Side-chain substitutions in a minibinder against a DUF7674 domain

Target, a DUF7674 domain-containing protein from Cytophagales: MKNEISRNELLNILANRIPEARREFMRMPDQLSVAAILNKLFDITASLISQHKFRVVKRCLLVAEDLLKEGDHDIRTSLKTVYMYRLATLLYKRDAQSEFVHFLLPIGLRTEFHRNTYPDE

Starting binder, 89 residues: MSKKEKQEIQMKEQYKEIMRVFRMLAKKFGLGDKIKEFEKIAKLLVKKVAKGEVSDDFLEKFFKKALKAGATGKQKDYKEVMDHLKKLE

This is the structural model for those sequences.
Amino acid sequence: MKNEISRNELLNILANRIPEARREFMRMPDQLSVAAILNKLFDITASLISQHKFRVVKRCLLVAEDLLKEGDHDIRTSLKTVYMYRLATLLYKRDAQSEFVHFLLPIGLRTEFHRNTYPDE
Amino acid sequence: MSKKEKQEIQMKEQYKEIMRVFRMLAKKFGLGDKIKEFEKIAKLLVKKVAKGEVSDDFLEKFFKKALKAGATGKQKDYKEVMDHLKKLE
Repeated sequence: MKNEISRNELLNILANRIPEARREFMRMPDQLSVAAILNKLFDITASLISQHKFRVVKRCLLVAEDLLKEGDHDIRTSLKTVYMYRLATLLYKRDAQSEFVHFLLPIGLRTEFHRNTYPDE
Repeated sequence: MSKKEKQEIQMKEQYKEIMRVFRMLAKKFGLGDKIKEFEKIAKLLVKKVAKGEVSDDFLEKFFKKALKAGATGKQKDYKEVMDHLKKLE
């Protein structure tokens, strides 16, 4: 528990790690659930993919990776059930953009994607 | 897990992703005899990516060209994939 990222820190961490999206995170109401915040992170990630802004996509993936490792239980659970669920749905298309995003996945997110898609492997 | 171990796992998974695409191309164009060459190119590409020597634009174009070639089955589209990959050398 000590040194885990809490819900209270989440918006500031996202704004700092993804400067291109700082305004979008800073305008969110303070009382939003972790799930709502991580849905917003996914919406931003998907938009950046469609815009071919893969430098910023990599920042989104890396902060999601760090939240999976260092977040409290609520953050880690919501990362898996909200962010990774929606990302897996996007990656299931296997079009050119989704293949490239799959190539970019950090190890922890890759493991979660594999668990959702290929439970036997 | 150490940084070295994480990098090795990442490279193995990235290699599998590239080889999935190359095996799709080999099936589409009857290139079973080129699988060993594709393995060599895939290893080179992953190594260069790990060293930061490959741009995101190059990688995105590779997946785009390769998936187009797989969809069309046209030799000109396959040639575009291979011409793109020659830039690694």

The site ran from target R94 to R110, taking in the aromatic side chains F100, H102 and F103, and extended to nearby H52, F54 and K58. The binder met it mainly with helices 1 and 3. All structures and effects on binding described here came from computational prediction, not from laboratory measurement.

1. With I to Y at position 18, the binder's predicted association with the target deteriorated sharply. I18, in helix 1, had rested against target F103, whereas the variant could not be placed reliably on the target. Tyrosine's larger ring and polar hydroxyl may have been too much for this spot.

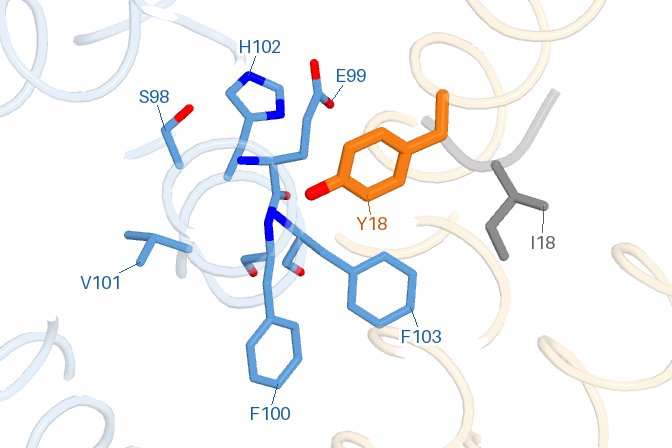
I to Y at position 18 near target F100, H102 and F103, with the old side chain gray, the new one orange and target residues blue. The close-ups each come from a single predicted structure, whose polar contacts are dashed; the text counts only contacts that most of the models share.

2. With L to D at position 67 in place, the binder roughly matched the running best in predicted binding. In helix 3, leucine had touched target D95 and A96; aspartate touched A96 and Q97. Binder R20 and V21 gained contacts while D56 and E60 lost some, so the changes may have offset each other. The starting design was retained.

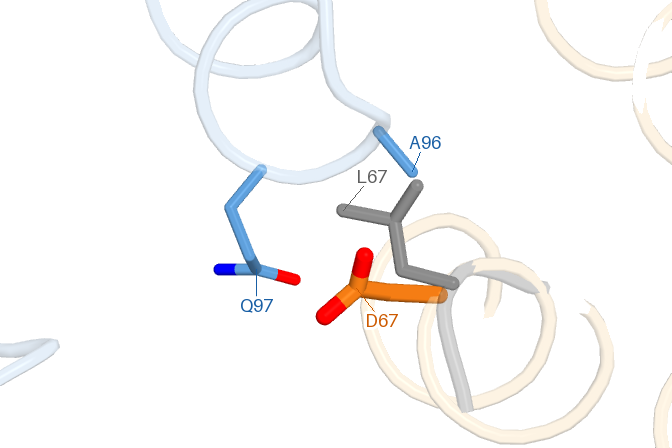
L to D at position 67, with target A96 and Q97.

3. When Q to E at position 14 and E to K at position 17 were introduced, binding was predicted to weaken greatly. Binder Q14 had lain against target F103 and hydrogen-bonded to its backbone, while binder E17 had formed a salt bridge with target R94 and a hydrogen bond with H102. No dependable complex emerged. Glutamate lacks glutamine's hydrogen-bond donor, and lysine might repel R94, but the two effects could not be separated.

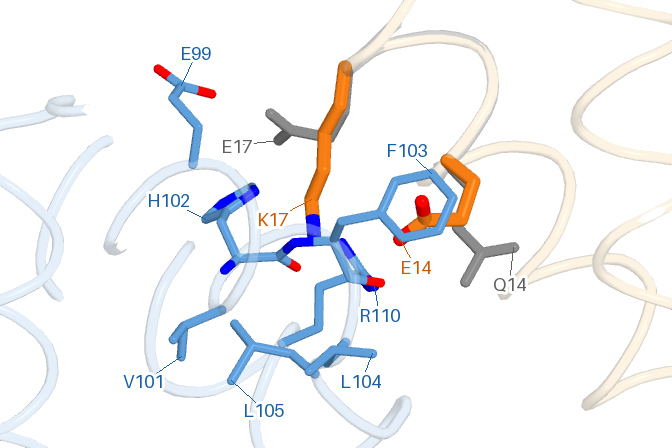
Q to E at position 14 and E to K at position 17, near target E99, H102 and F103.

4. When D to S at position 56 and F to I at position 63 were introduced, the modelled complex was much weaker. In helix 3, D56 had formed a salt bridge with target K58, and F63 had lain against target E99, F100 and F103. The variant had no reliable binding arrangement. Either the lost charge or the shorter, branched side chain could have been responsible.

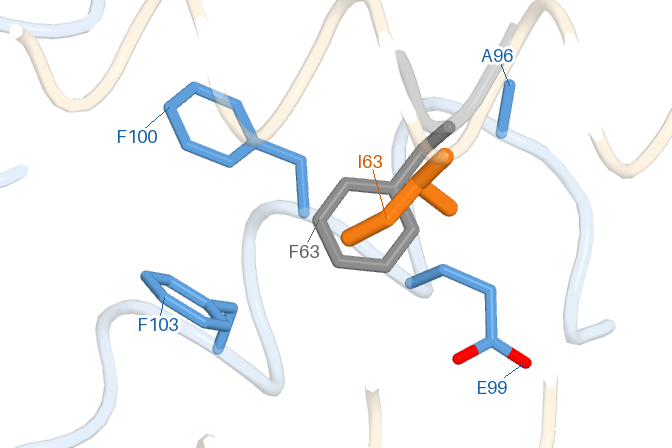
F to I at position 63, with target A96, E99, F100 and F103.

5. With E to I at position 17 and L to S at position 67, the variant's predicted affinity rose above the running best. Isoleucine gave up the salt bridge to target R94 and the hydrogen bond to H102, but removed a negative charge beside target E99 and settled against E99, H102 and F103. Serine only grazed target A96. A nonpolar side chain plausibly suited the aromatic surface opposite position 17, although neither substitution was tested alone. Both were carried forward.

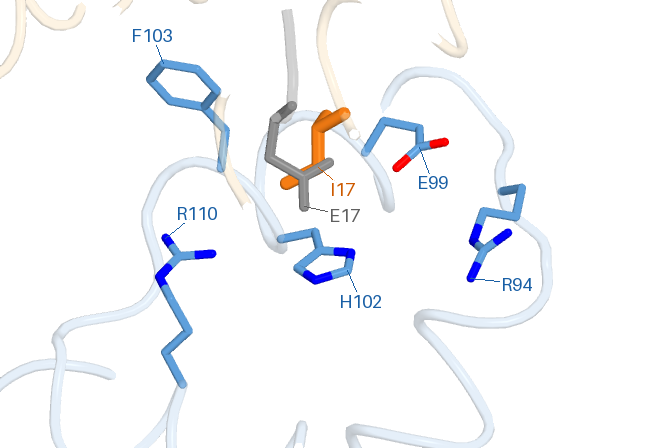
E to I at position 17, with target R94, E99, H102 and F103.

6. The variant with F to M at position 63 was predicted to leave the binder better able to bind the target. Phenylalanine had contacted target E99, F100 and F103; methionine kept F100 and reached F54 and L104, a wholly nonpolar set of neighbours. Its flexible, unbranched chain probably fitted among them better than a rigid ring. Binder E13 also gained a salt bridge with target R110. This became the running best.

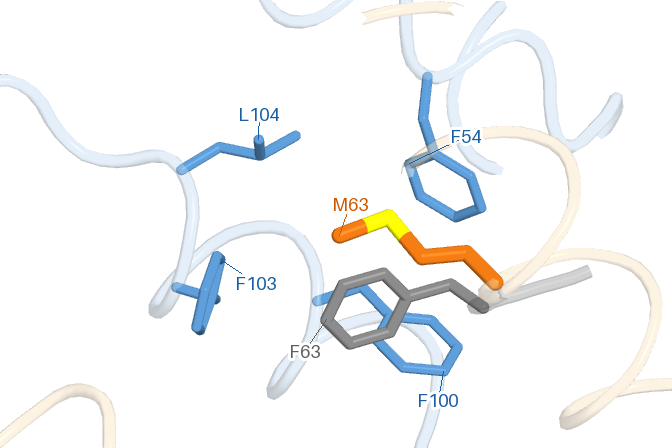
F to M at position 63, with target F54, F100, F103 and L104.

7. With R to I at position 20 and K to R at position 64, the computed association deteriorated severely. Binder R20 had formed a salt bridge with target E99, despite lying near the like-charged R94, and binder K64 had leaned on target H52. The variant found no convincing placement. Losing the salt bridge was a plausible cause, though the bulkier arginine at 64 may also have contributed.

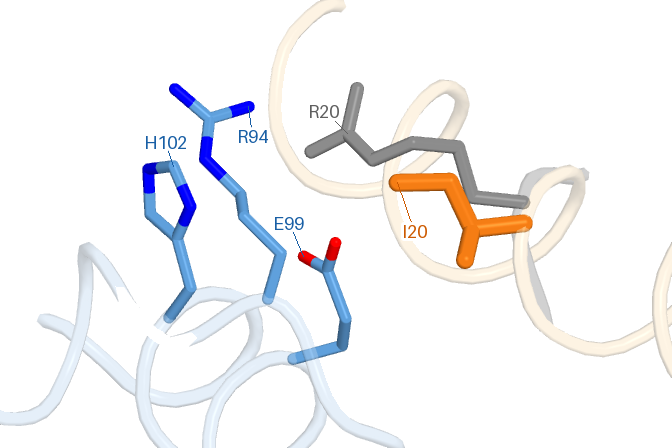
R to I at position 20, with target R94, E99 and H102.

8. With Q to D at position 10 and I to L at position 18 in place, the binder was predicted to perform about as well as the running best. Glutamine had touched target R110; aspartate formed a salt bridge with it and contacted I107. Leucine kept isoleucine's contact with target F103. Binder V49 and L59 lost their contacts with F103, while F62 and A66 reached target F100. The new salt bridge came with no net gain, and neither substitution was kept.

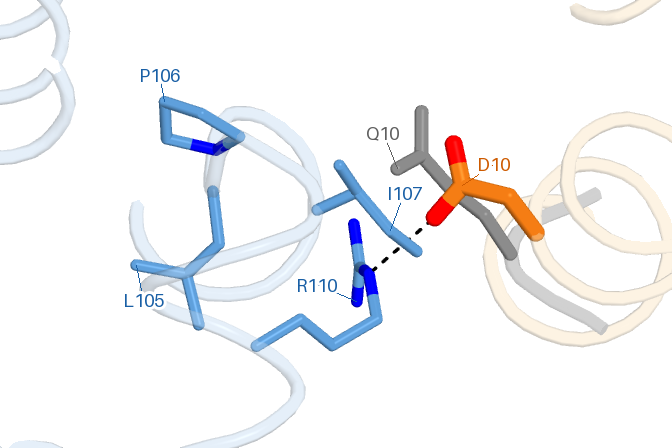
Q to D at position 10, with target I107 and R110.

9. When M to L was introduced at position 63, predicted binding weakened greatly. Leucine retained target F100 but lost F54 and L104, and the binder shifted on the target, with its V21 and M24 also losing contacts. Being nonpolar was apparently not enough here: the shorter, branched leucine seemed unable to reach as far as methionine.

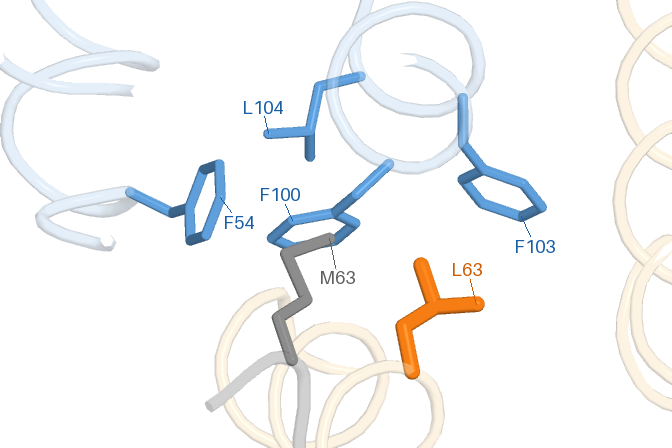
M to L at position 63, with target F54, F100, F103 and L104.

10. When I to L was introduced at position 17, the predicted complex was far weaker. Leucine still met target H102 and F103 but no longer touched E99. These isomers differ in where they branch, so shape probably mattered, although this small change in contacts hardly explained so large an effect.

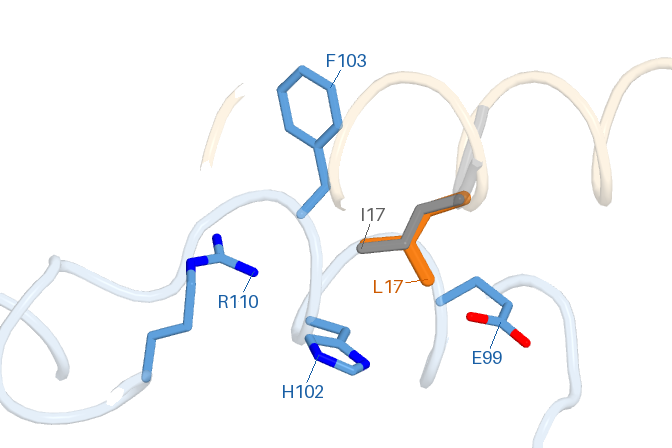
I to L at position 17, with target E99, H102 and F103.

11. With I to L at position 17 and K to M at position 64, the variant's predicted affinity sank far below the running best. Binder I17 had contacted target E99, H102 and F103, and binder K64 had contacted H52; now no trustworthy complex was obtained. Leucine at 17 had been damaging alone, so little could be concluded about methionine at 64 except that it provided no rescue.

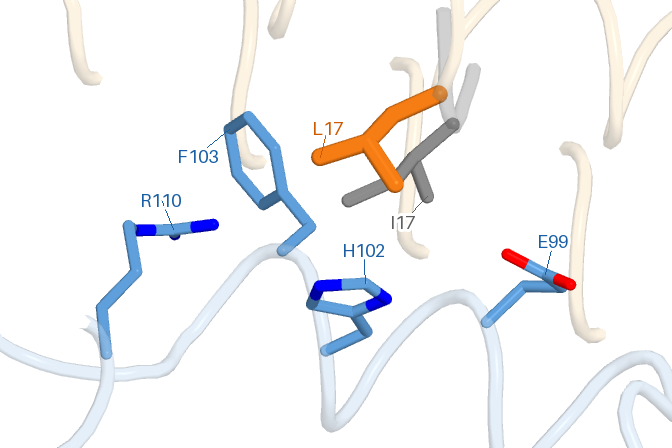
I to L at position 17, with target E99, H102, F103 and R110.

12. The variant with V to K at position 46 and M to I at position 63 was predicted to be much less able to bind. V46, in helix 2, had only brushed target F103, while binder M63 had nestled against F54, F100 and L104. The variant's placement was uncertain. Isoleucine might have shared leucine's limited reach at 63, but a new charge near F103 could also have been costly.

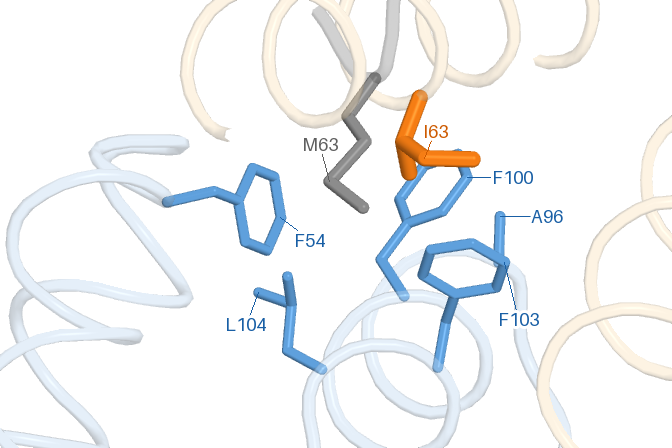
M to I at position 63, with target F54, F100, F103 and L104.

13. With E to K at position 13, the modelled association deteriorated drastically. In helix 1, E13 had formed a salt bridge with target R110 and a hydrogen bond with H114. The variant yielded no credible complex. Reversing the charge presumably turned attraction to R110 into repulsion.

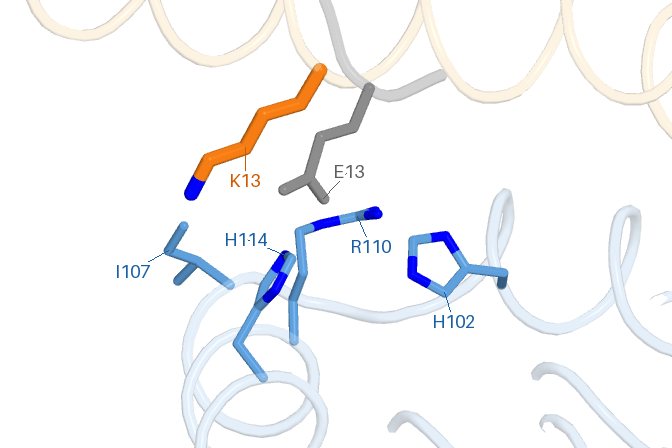
E to K at position 13, with target R110 and H114.

14. With E to R at position 13 and R to M at position 20 in place, the binder fell far short of the running best in predicted binding. The pair removed the side chains that had formed salt bridges with target R110 and E99, and no reliable arrangement was found. The result agreed with a positive charge being unwelcome at 13, but did not isolate the role of position 20.

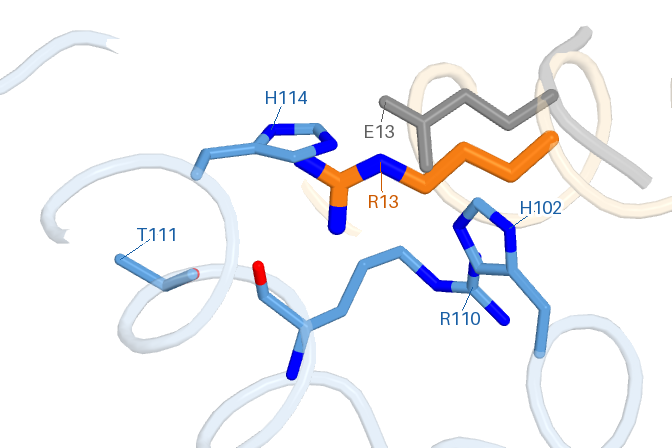
E to R at position 13, with target H102, R110 and H114.

15. When K to M was introduced at position 6, binding was expected to stay about the same. Both side chains, near the start of helix 1, lay against target I107. This contact probably needed only the nonpolar stretch that lysine and methionine share. The running best was unchanged.

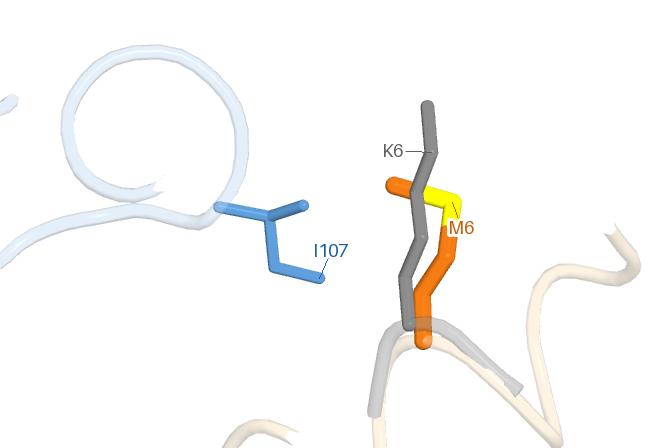
K to M at position 6, with target I107.

16. When S to L was introduced at position 67, the predicted complex was tighter. Serine had only skimmed target H52 and F100, whereas leucine lay against H52, F54, A96, Q97 and F100. Binder E60 also gained a salt bridge with target R55, and binder F62 and A66 reached F100. Leucine had shown no clear advantage over aspartate in the starting design, so its value probably depended on the interface formed with I17 and M63. It was kept.

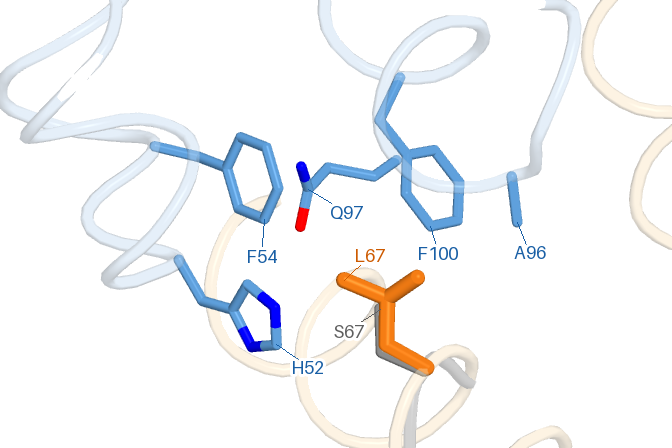
S to L at position 67, with target H52, F54, A96, Q97 and F100.

This last variant was the best overall, with a confidently modelled interface and far better predicted binding than the start. Because position 67 had returned to leucine, it differed only by E to I at position 17 and F to M at position 63.

Final binder: MSKKEKQEIQMKEQYKIIMRVFRMLAKKFGLGDKIKEFEKIAKLLVKKVAKGEVSDDFLEKFMKKALKAGATGKQKDYKEVMDHLKKLE

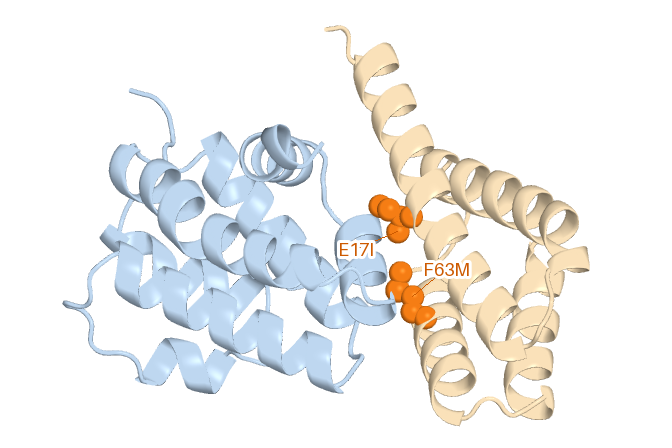
The final complex, with the target pale blue, the binder pale orange and side chains that differ from the start as orange spheres.

For this target, the predictions favored closely fitted nonpolar side chains over F54, F100, F103 and L104, bordered by complementary charges. On the binder, that meant isoleucine at 17, methionine at 63 and, with those present, leucine at 67. Position 18 suited isoleucine and seemed to tolerate leucine. Glutamate at 13, facing target R110 and H114, was the best-supported charge. Binder Q14 at the backbone of target F103, R20 opposite E99 and D56 opposite K58 also appeared worth keeping, though each was changed only alongside another residue. Positions 6 and 10 looked more permissive.

The predictions argued against a positive charge at 13, tyrosine at 18, and leucine at 17 or 63. At those last two positions, the target appeared to want a particular side-chain shape as well as a nonpolar surface.